# Side-chain swaps in a nanobody against a DRBM domain-containing protein

The target is a DRBM domain-containing protein from Sistotremastrum.

Target sequence: MPGQTEWQRFQALIRAHQFQTDDYLNKLNELAQQNHINLTWNDTSDGPSHDKLWQSYPTVGGEALGKFLQAAANRQAARGLSAREVYSQIRGL

Starting nanobody, numbered sequentially along the chain: EVQLVESGGGVVQPGGSLRLSCVASRIDYRIDGAAWYRQTPGNQRDWLATITYGGTAHYADSVKGRFTVSRDNAKNTVYLQMNSLRPEDTALYYCRDLVENYWGQGTLVTVSS

In silico complex, binder last:
């Protein structure tokens, strides 16, 4: 039978842990670190030279999760929005 | 207010192809990151594909190899090429803007013999 992926494991952890703050980026990074989940963030800056935006999405256990891509004016904000999307969608919010 | 406008839906036989388009209702609104979803009655919207402004694409396993998301930035248009269509692909298809999270009203795709 196929084994459970790191992403499947991480989804289960997210469903089991209600975050009490809106600092989703730090909370997901903490949850991943504490549970030995390899969570990384992919960042690019795209767009016309005078109006570039940052785009970010996570990779979990080598699986690129473009479903959660979000964009913002800076890298940290884009990561934050992507983390919020992960948390919200997995918890059904 | 900006809305996304999907087009290209219709009725097609199994094994057929359709190309959907997504544009903004305002000519001055740039679509940056974009995604395609679909929805059947009584179910939540299912993610299908995401594309960055620079053209990098990601796909749901259920459509990988059959659907291709692309864009023409000169026309500010995002496309979904759907090949090898099956009756299970029958749904209302939505385009979503990932910066401001605007949605369209959807375009209906019906795959039936």
């Amino acid at each position: 039978m196929p084994g459970q992926t790191e992403w499947q494991r991480f989804q289960a952890l997210i469903r089991a842990h209600q975050f009490q703050t809106d600092d989703y980026l730090n909370k997901l990074n903490e949850l991943a670190q504490q549970n030995h989940i390899n969570l990384t963030w992919n960042d690019t800056s795209d767009g016309p030279s005078h109006d570039k935006l940052w785009q970010s999405y996570p990779t979990v256990g080598g699986e690129a999760l473009g479903k959660f891509l979000q964009a913002a004016a800076n890298r940290q904000a884009a990561r934050g929005l992507s983390a919020r999307e992960v948390y919200s969608q997995i918890r059904g919010l | 207010e900006v809305q996304l406008v999907e087009s290209g839906g219709g009725v097609v036989q199994p094994g057929g192809s359709l190309r959907l388009s997504c544009v903004a209702s305002r000519i001055d609104y740039r679509i940056d990151g974009a995604a395609w979803y679909r929805q059947t009655p009584g179910n939540q919207r299912d993610w299908l594909a995401t594309i960055t402004y620079g053209g990098t694409a990601h796909y749901a396993d259920s459509v990988k190899g059959r659907f291709t998301v692309s864009r023409d930035n000169a026309k500010n248009t995002v496309y979904l090429q759907m090949n090898s269509l099956r009756p299970e692909d029958t749904a209302l298809y939505y385009c979503r803007d990932l910066v401001e999270n605007y949605w369209g009203q959807g375009t209906l795709v019906t795959v039936s013999s």

All structures and binding effects described here are computed, and none is measured.

## Proline in place of Leu98

With proline at this CDR3 position, the binder is predicted to track the starting design closely. Leucine packs against target Leu69. Proline trades that contact for a backbone hydrogen bond to target Gln70, which may compensate. Leucine stays.

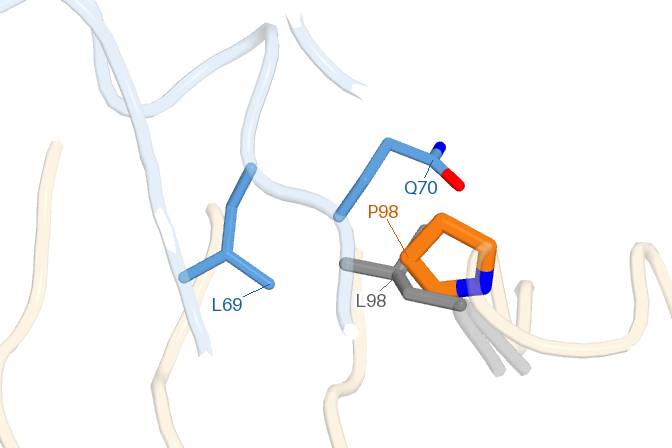
Proline in place of Leu98 near target Leu69 and Gln70, with the old side chain gray, the new one orange and target residues blue. Here and below, any dashes link polar atoms that lie close in one sampled model; the description keeps to bonds found in a majority of the models.

## Valine in place of Leu98

Neither the valine variant nor the starting design is the better predicted binder. Valine keeps the nonpolar contact with target Leu69 and adds a backbone hydrogen bond to Gln70, while binder Arg30 loses its bond to the backbone of target Asp51. The swap is not kept.

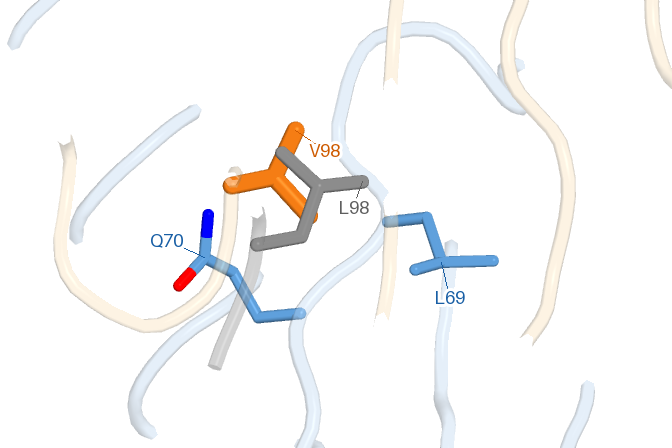
Valine in place of Leu98, beside target Leu69 and Gln70.

## Arginine in place of Gly33

Arginine here in CDR1 loosens the binder's predicted hold. Glycine only grazes target Gln55, and the variant has no reliable placement on the target. There may be too little room for a side chain, so glycine stays.

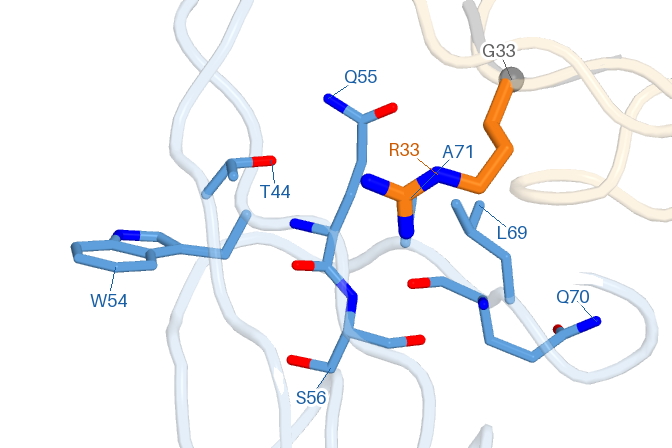
Arginine in place of Gly33, laid onto the earlier pose, near target Gln55, Leu69 and Ala71.

## Leucine in place of Arg96

With leucine at this CDR3 position, the binder is expected to underperform the starting design. Arginine forms a salt bridge with Glu85 on a target helix, which leucine cannot do. That loss plausibly explains why the variant's pose is uncertain. Arginine is retained.

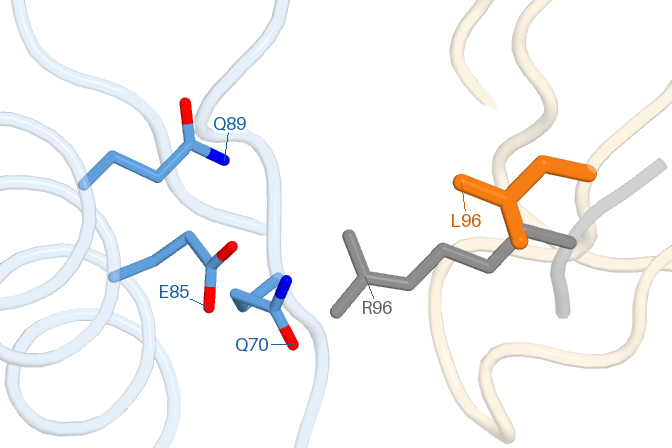
Leucine in place of Arg96, near target Gln70, Glu85 and Gln89.

## Arginine in place of Thr52

The starting design is a better predicted binder than this CDR2 variant. Threonine lightly touches target Asp46, Gln55 and Leu69. Despite the nearby acid, arginine yields no dependable pose, perhaps because it is too long. The swap is dropped.

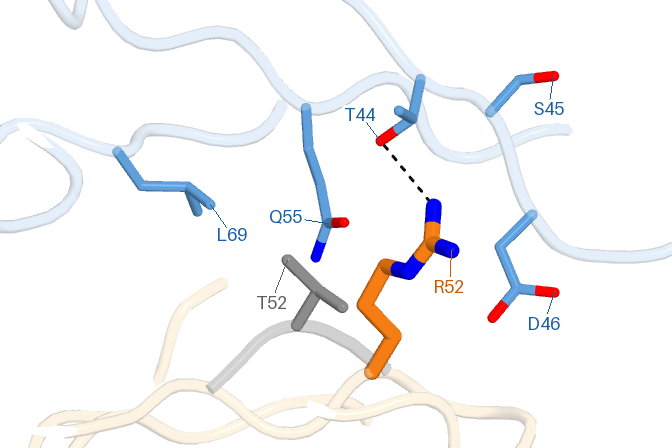
Arginine in place of Thr52, near target Asp46, Gln55 and Leu69.

## Glutamate in place of Leu98

Glutamate weakens the modelled hold and is not kept. Leucine lies against target Leu69, whereas the variant cannot be positioned with confidence. A charge is probably costly beside this nonpolar residue.

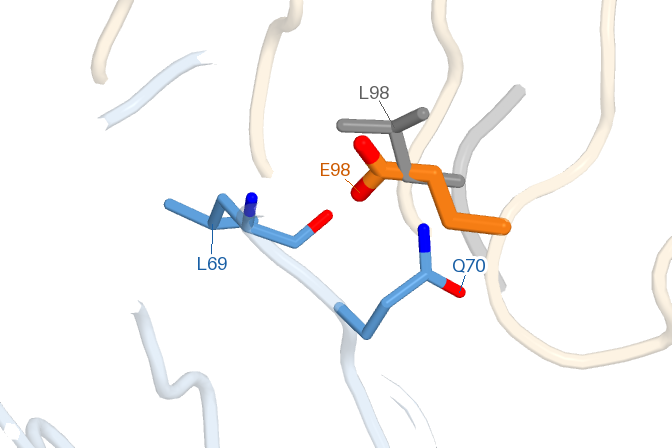
Glutamate in place of Leu98, near target Leu69 and Gln70.

## Phenylalanine in place of Val99

With phenylalanine in this CDR3 position, the binder is predicted to outbind the starting design. Valine contacts Leu53 and Ala71 on the target's strands, and the ring also reaches Ala72. New hydrogen bonds link binder Asp32 to target Gln55, binder Asn101 to target Gln70, and the backbones of binder Leu98 and target Ala71. Fuller coverage of the nonpolar patch seems to seat the loops better. This becomes the best design so far.

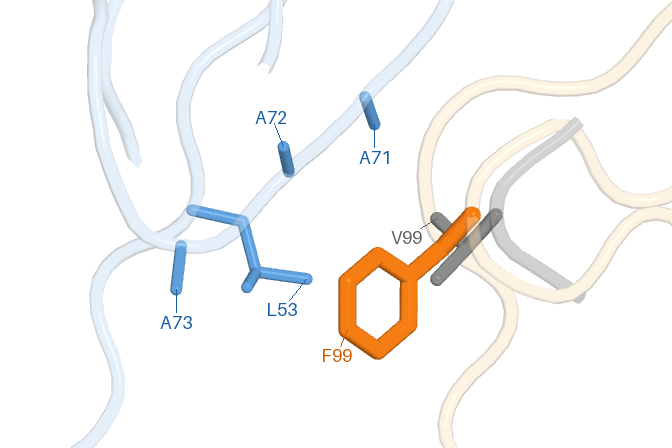
Phenylalanine in place of Val99, with target Leu53, Ala71, Ala72 and Ala73.

## Tyrosine in place of Gly54

The best design so far is expected to bind better than this CDR2 variant. Glycine's backbone hydrogen-bonds to target Asp46. Tyrosine instead lies against target Asp46, Gly47, Pro48 and Leu53 and hydrogen-bonds to Asp51.

The pose moves, and binder Trp47 and Thr52 gain contacts. However, binder Arg30 loses its bond to the target Asp51 backbone, and binder Asp32 parts from target Leu53 and Gln55. These CDR1 losses apparently outweigh the gains, and glycine stays.

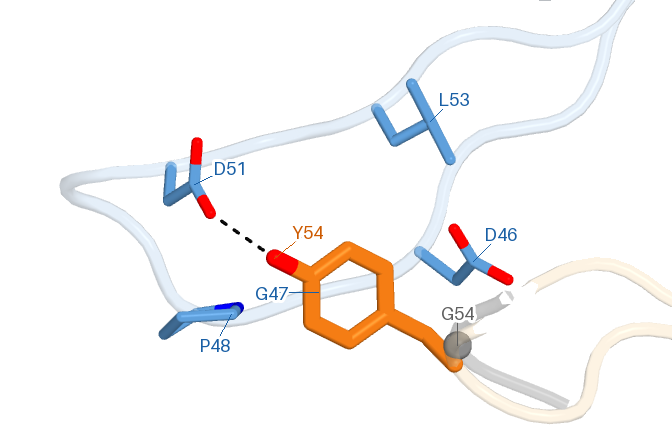
Tyrosine in place of Gly54, with the old binder laid onto the new pose, near target Asp46, Pro48 and Asp51.

## Lysine in place of Tyr53

Lysine at this CDR2 position makes the predicted hold much looser. Tyrosine rests on target Asp46 and Gly47, while the variant finds no credible pose. A flexible chain probably cannot replace the flat ring, even with a charge complementary to Asp46. The swap is rejected.

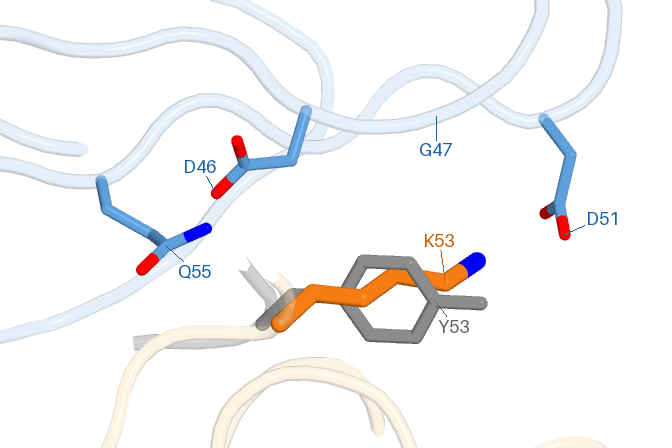
Lysine in place of Tyr53, near target Asp46, Gly47 and Asp51.

## Arginine in place of Tyr53

With arginine, the binder is expected to fall far short of the best design so far. The ring that covers target Asp46 and Gly47 is again gone, and the pose is again unresolved. Both variants suggest that ring packing matters more here than charge pairing. Tyrosine remains.

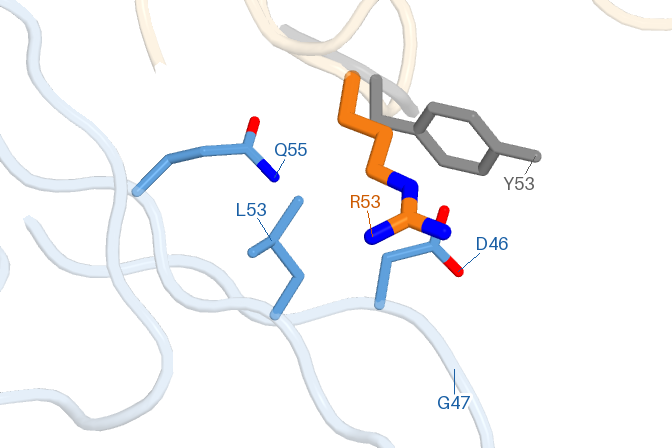
Arginine in place of Tyr53, near target Asp46, Gly47 and Gln55.

## Phenylalanine in place of His58

This CDR2 variant is a better predicted binder than the best design so far, and replaces it. Both rings contact target Tyr57 and Gly66, and binder Gly54 loses its backbone bond to target Asp46. The contacts alone do not explain the gain, although a less polar ring may suit the aromatic neighbor.

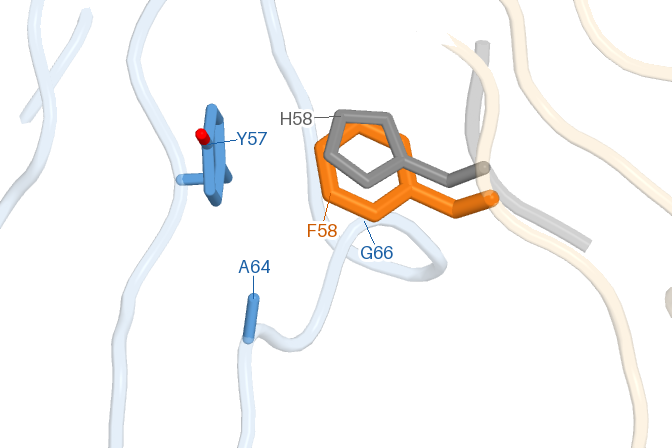
Phenylalanine in place of His58, with target Tyr57, Ala64 and Gly66.

## Asparagine in place of Gly33

Asparagine sharply loosens the computed hold and is discarded. Glycine just brushes target Gln55, and the variant has no trustworthy pose. Even a modest, neutral side chain appears difficult to accommodate.

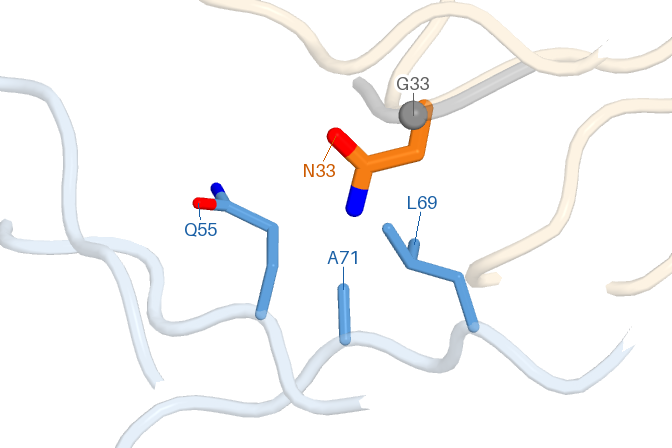
Asparagine in place of Gly33, near target Gln55, Leu69 and Ala71.

## Lysine in place of Gly33

With lysine, the binder is predicted to trail the best design so far by a wide margin. Once more, glycine's light contact with target Gln55 gives way to an uncertain pose. Charged and neutral replacements both fare poorly, suggesting a need for space or for glycine's backbone flexibility. Glycine is kept.

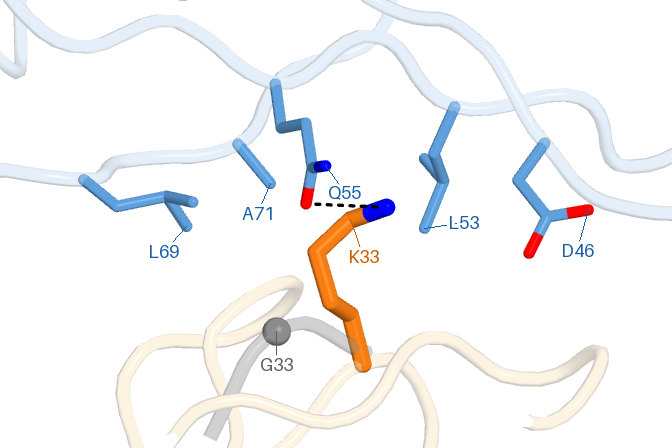
Lysine in place of Gly33, near target Leu53, Gln55 and Ala71.

## Aspartate in place of Phe99

The best design so far is the stronger predicted binder of the two. Phenylalanine covers target Leu53, Ala71 and Ala72, but aspartate reaches only Ala71. A short, charged side chain seems a poor match for this nonpolar surface, and phenylalanine stays.

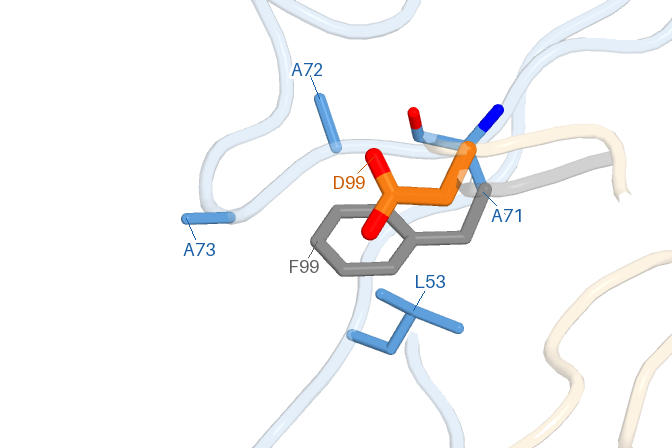
Aspartate in place of Phe99, near target Leu53, Ala71 and Ala72.

## Aspartate in place of Thr52

Aspartate tightens the predicted hold, giving a new best design so far. Like threonine, it only skims target Gln55 and Leu69, and it now brushes Thr44 too. Binder Asp32 gains packing against target Gln55 but also sits near the like charge of target Asp46. These mixed changes do not clearly explain the improvement.

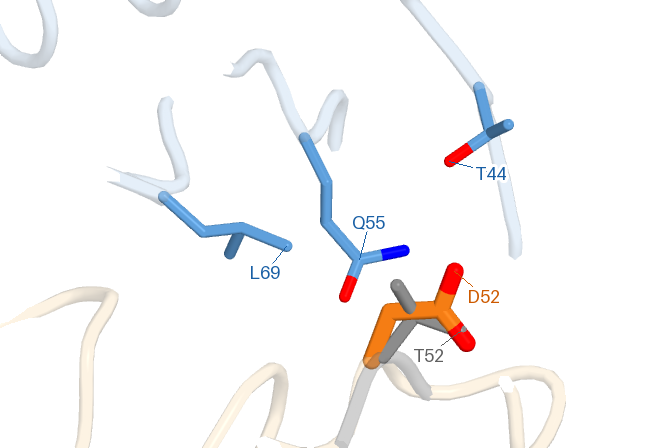
Aspartate in place of Thr52, with target Thr44, Gln55 and Leu69.

## Threonine in place of Ala57

With threonine at this CDR2 position, the binder is expected to perform about as well as the best design so far. Neither residue makes lasting contact with the target, which probably explains the indifference. Alanine stays.

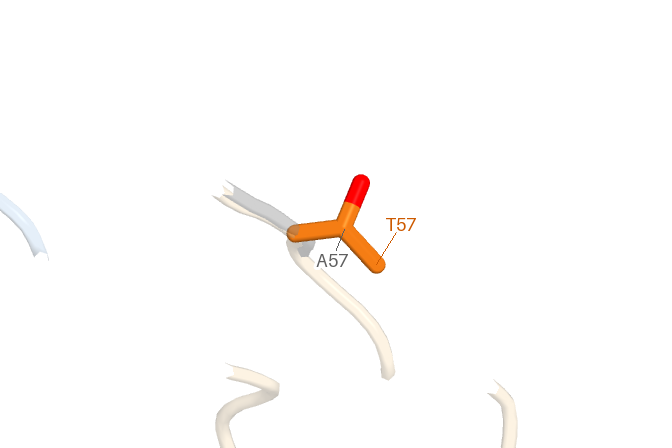
Threonine in place of Ala57, with no target residue close enough to draw.

## Arginine in place of Leu98

The best design so far is by far the better predicted binder. Leucine packs against target Leu69 and shares a backbone hydrogen bond with Ala71, whereas arginine merely grazes Gln70. Binder Asn101 loses its bond to target Gln70, and binder Asp32 loses its packing on target Gln55.

New contact between binder Tyr53 and target Leu53, and relief of the like-charge pairing at Asp32, apparently cannot compensate. Together with glutamate, this suggests that neither charge suits position 98. Leucine is retained.

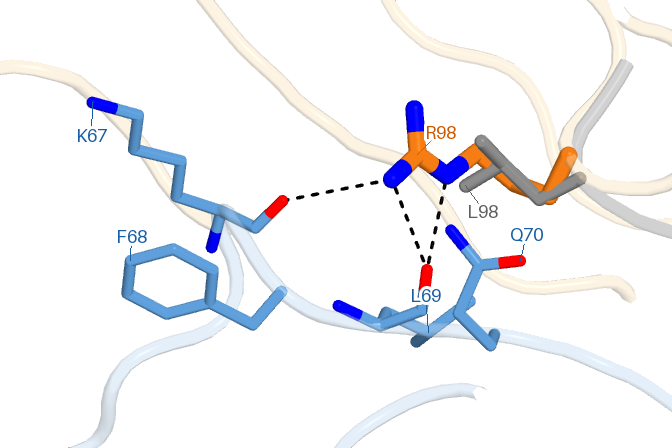
Arginine in place of Leu98, near target Lys67, Leu69 and Gln70.

## Lysine in place of Asp32

Lysine at this CDR1 position loosens the modelled hold. Aspartate contacts target Leu53, Gln55 and Ala71, despite lying near target Asp46. Lysine removes that like-charge pairing but keeps only Leu53 and forms no salt bridge. Binder Asp52 and Tyr53 gain packing, while binder Thr50 loses its packing on target Gly66. Fit seems to outweigh charge here, and aspartate stays.

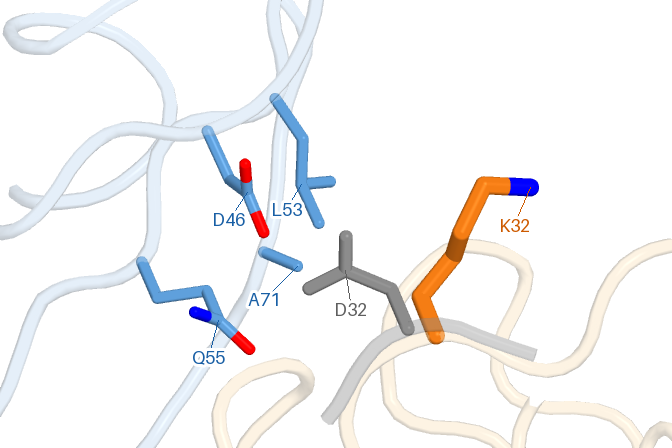
Lysine in place of Asp32, near target Asp46, Leu53, Gln55 and Ala71.

## The final design

The best design overall carries phenylalanine in place of Val99, phenylalanine in place of His58 and aspartate in place of Thr52. It is predicted to bind far better than the starting design, with a confidently modelled interface.

Final sequence: EVQLVESGGGVVQPGGSLRLSCVASRIDYRIDGAAWYRQTPGNQRDWLATIDYGGTAFYADSVKGRFTVSRDNAKNTVYLQMNSLRPEDTALYYCRDLFENYWGQGTLVTVSS

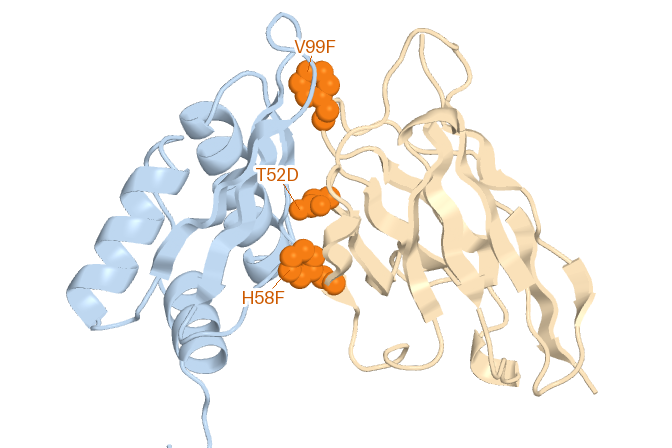
The final complex, with the target pale blue, the binder pale orange and the side chains that differ from the start as orange spheres.

## What the target wants from a binder

The predictions favor aromatic rings at binder position 99, over target Leu53, Ala71 and Ala72; at 58, against target Tyr57 and Gly66; and at 53, on target Asp46. Position 98, beside target Leu69, suits an uncharged, nonpolar residue.

They also favor keeping binder Arg96 for its salt bridge to target Glu85, aspartate at binder positions 32 and 52, and glycine at 33 and 54. Several other binder residues support the modelled interface but are untested. Arg30 pairs with target Asp46 and bonds to the Asp51 backbone, framework Trp47 rests on target Lys67, Thr50 engages target Gly66 and Leu69, and Asn101 bonds to target Gln70.

The predictions disfavor charge at binder position 98, a short acid at 99, and added bulk at 33 or 54. They also disfavor long basic side chains at 32, 52 and 53, even though the target's acidic Asp46 lies close by.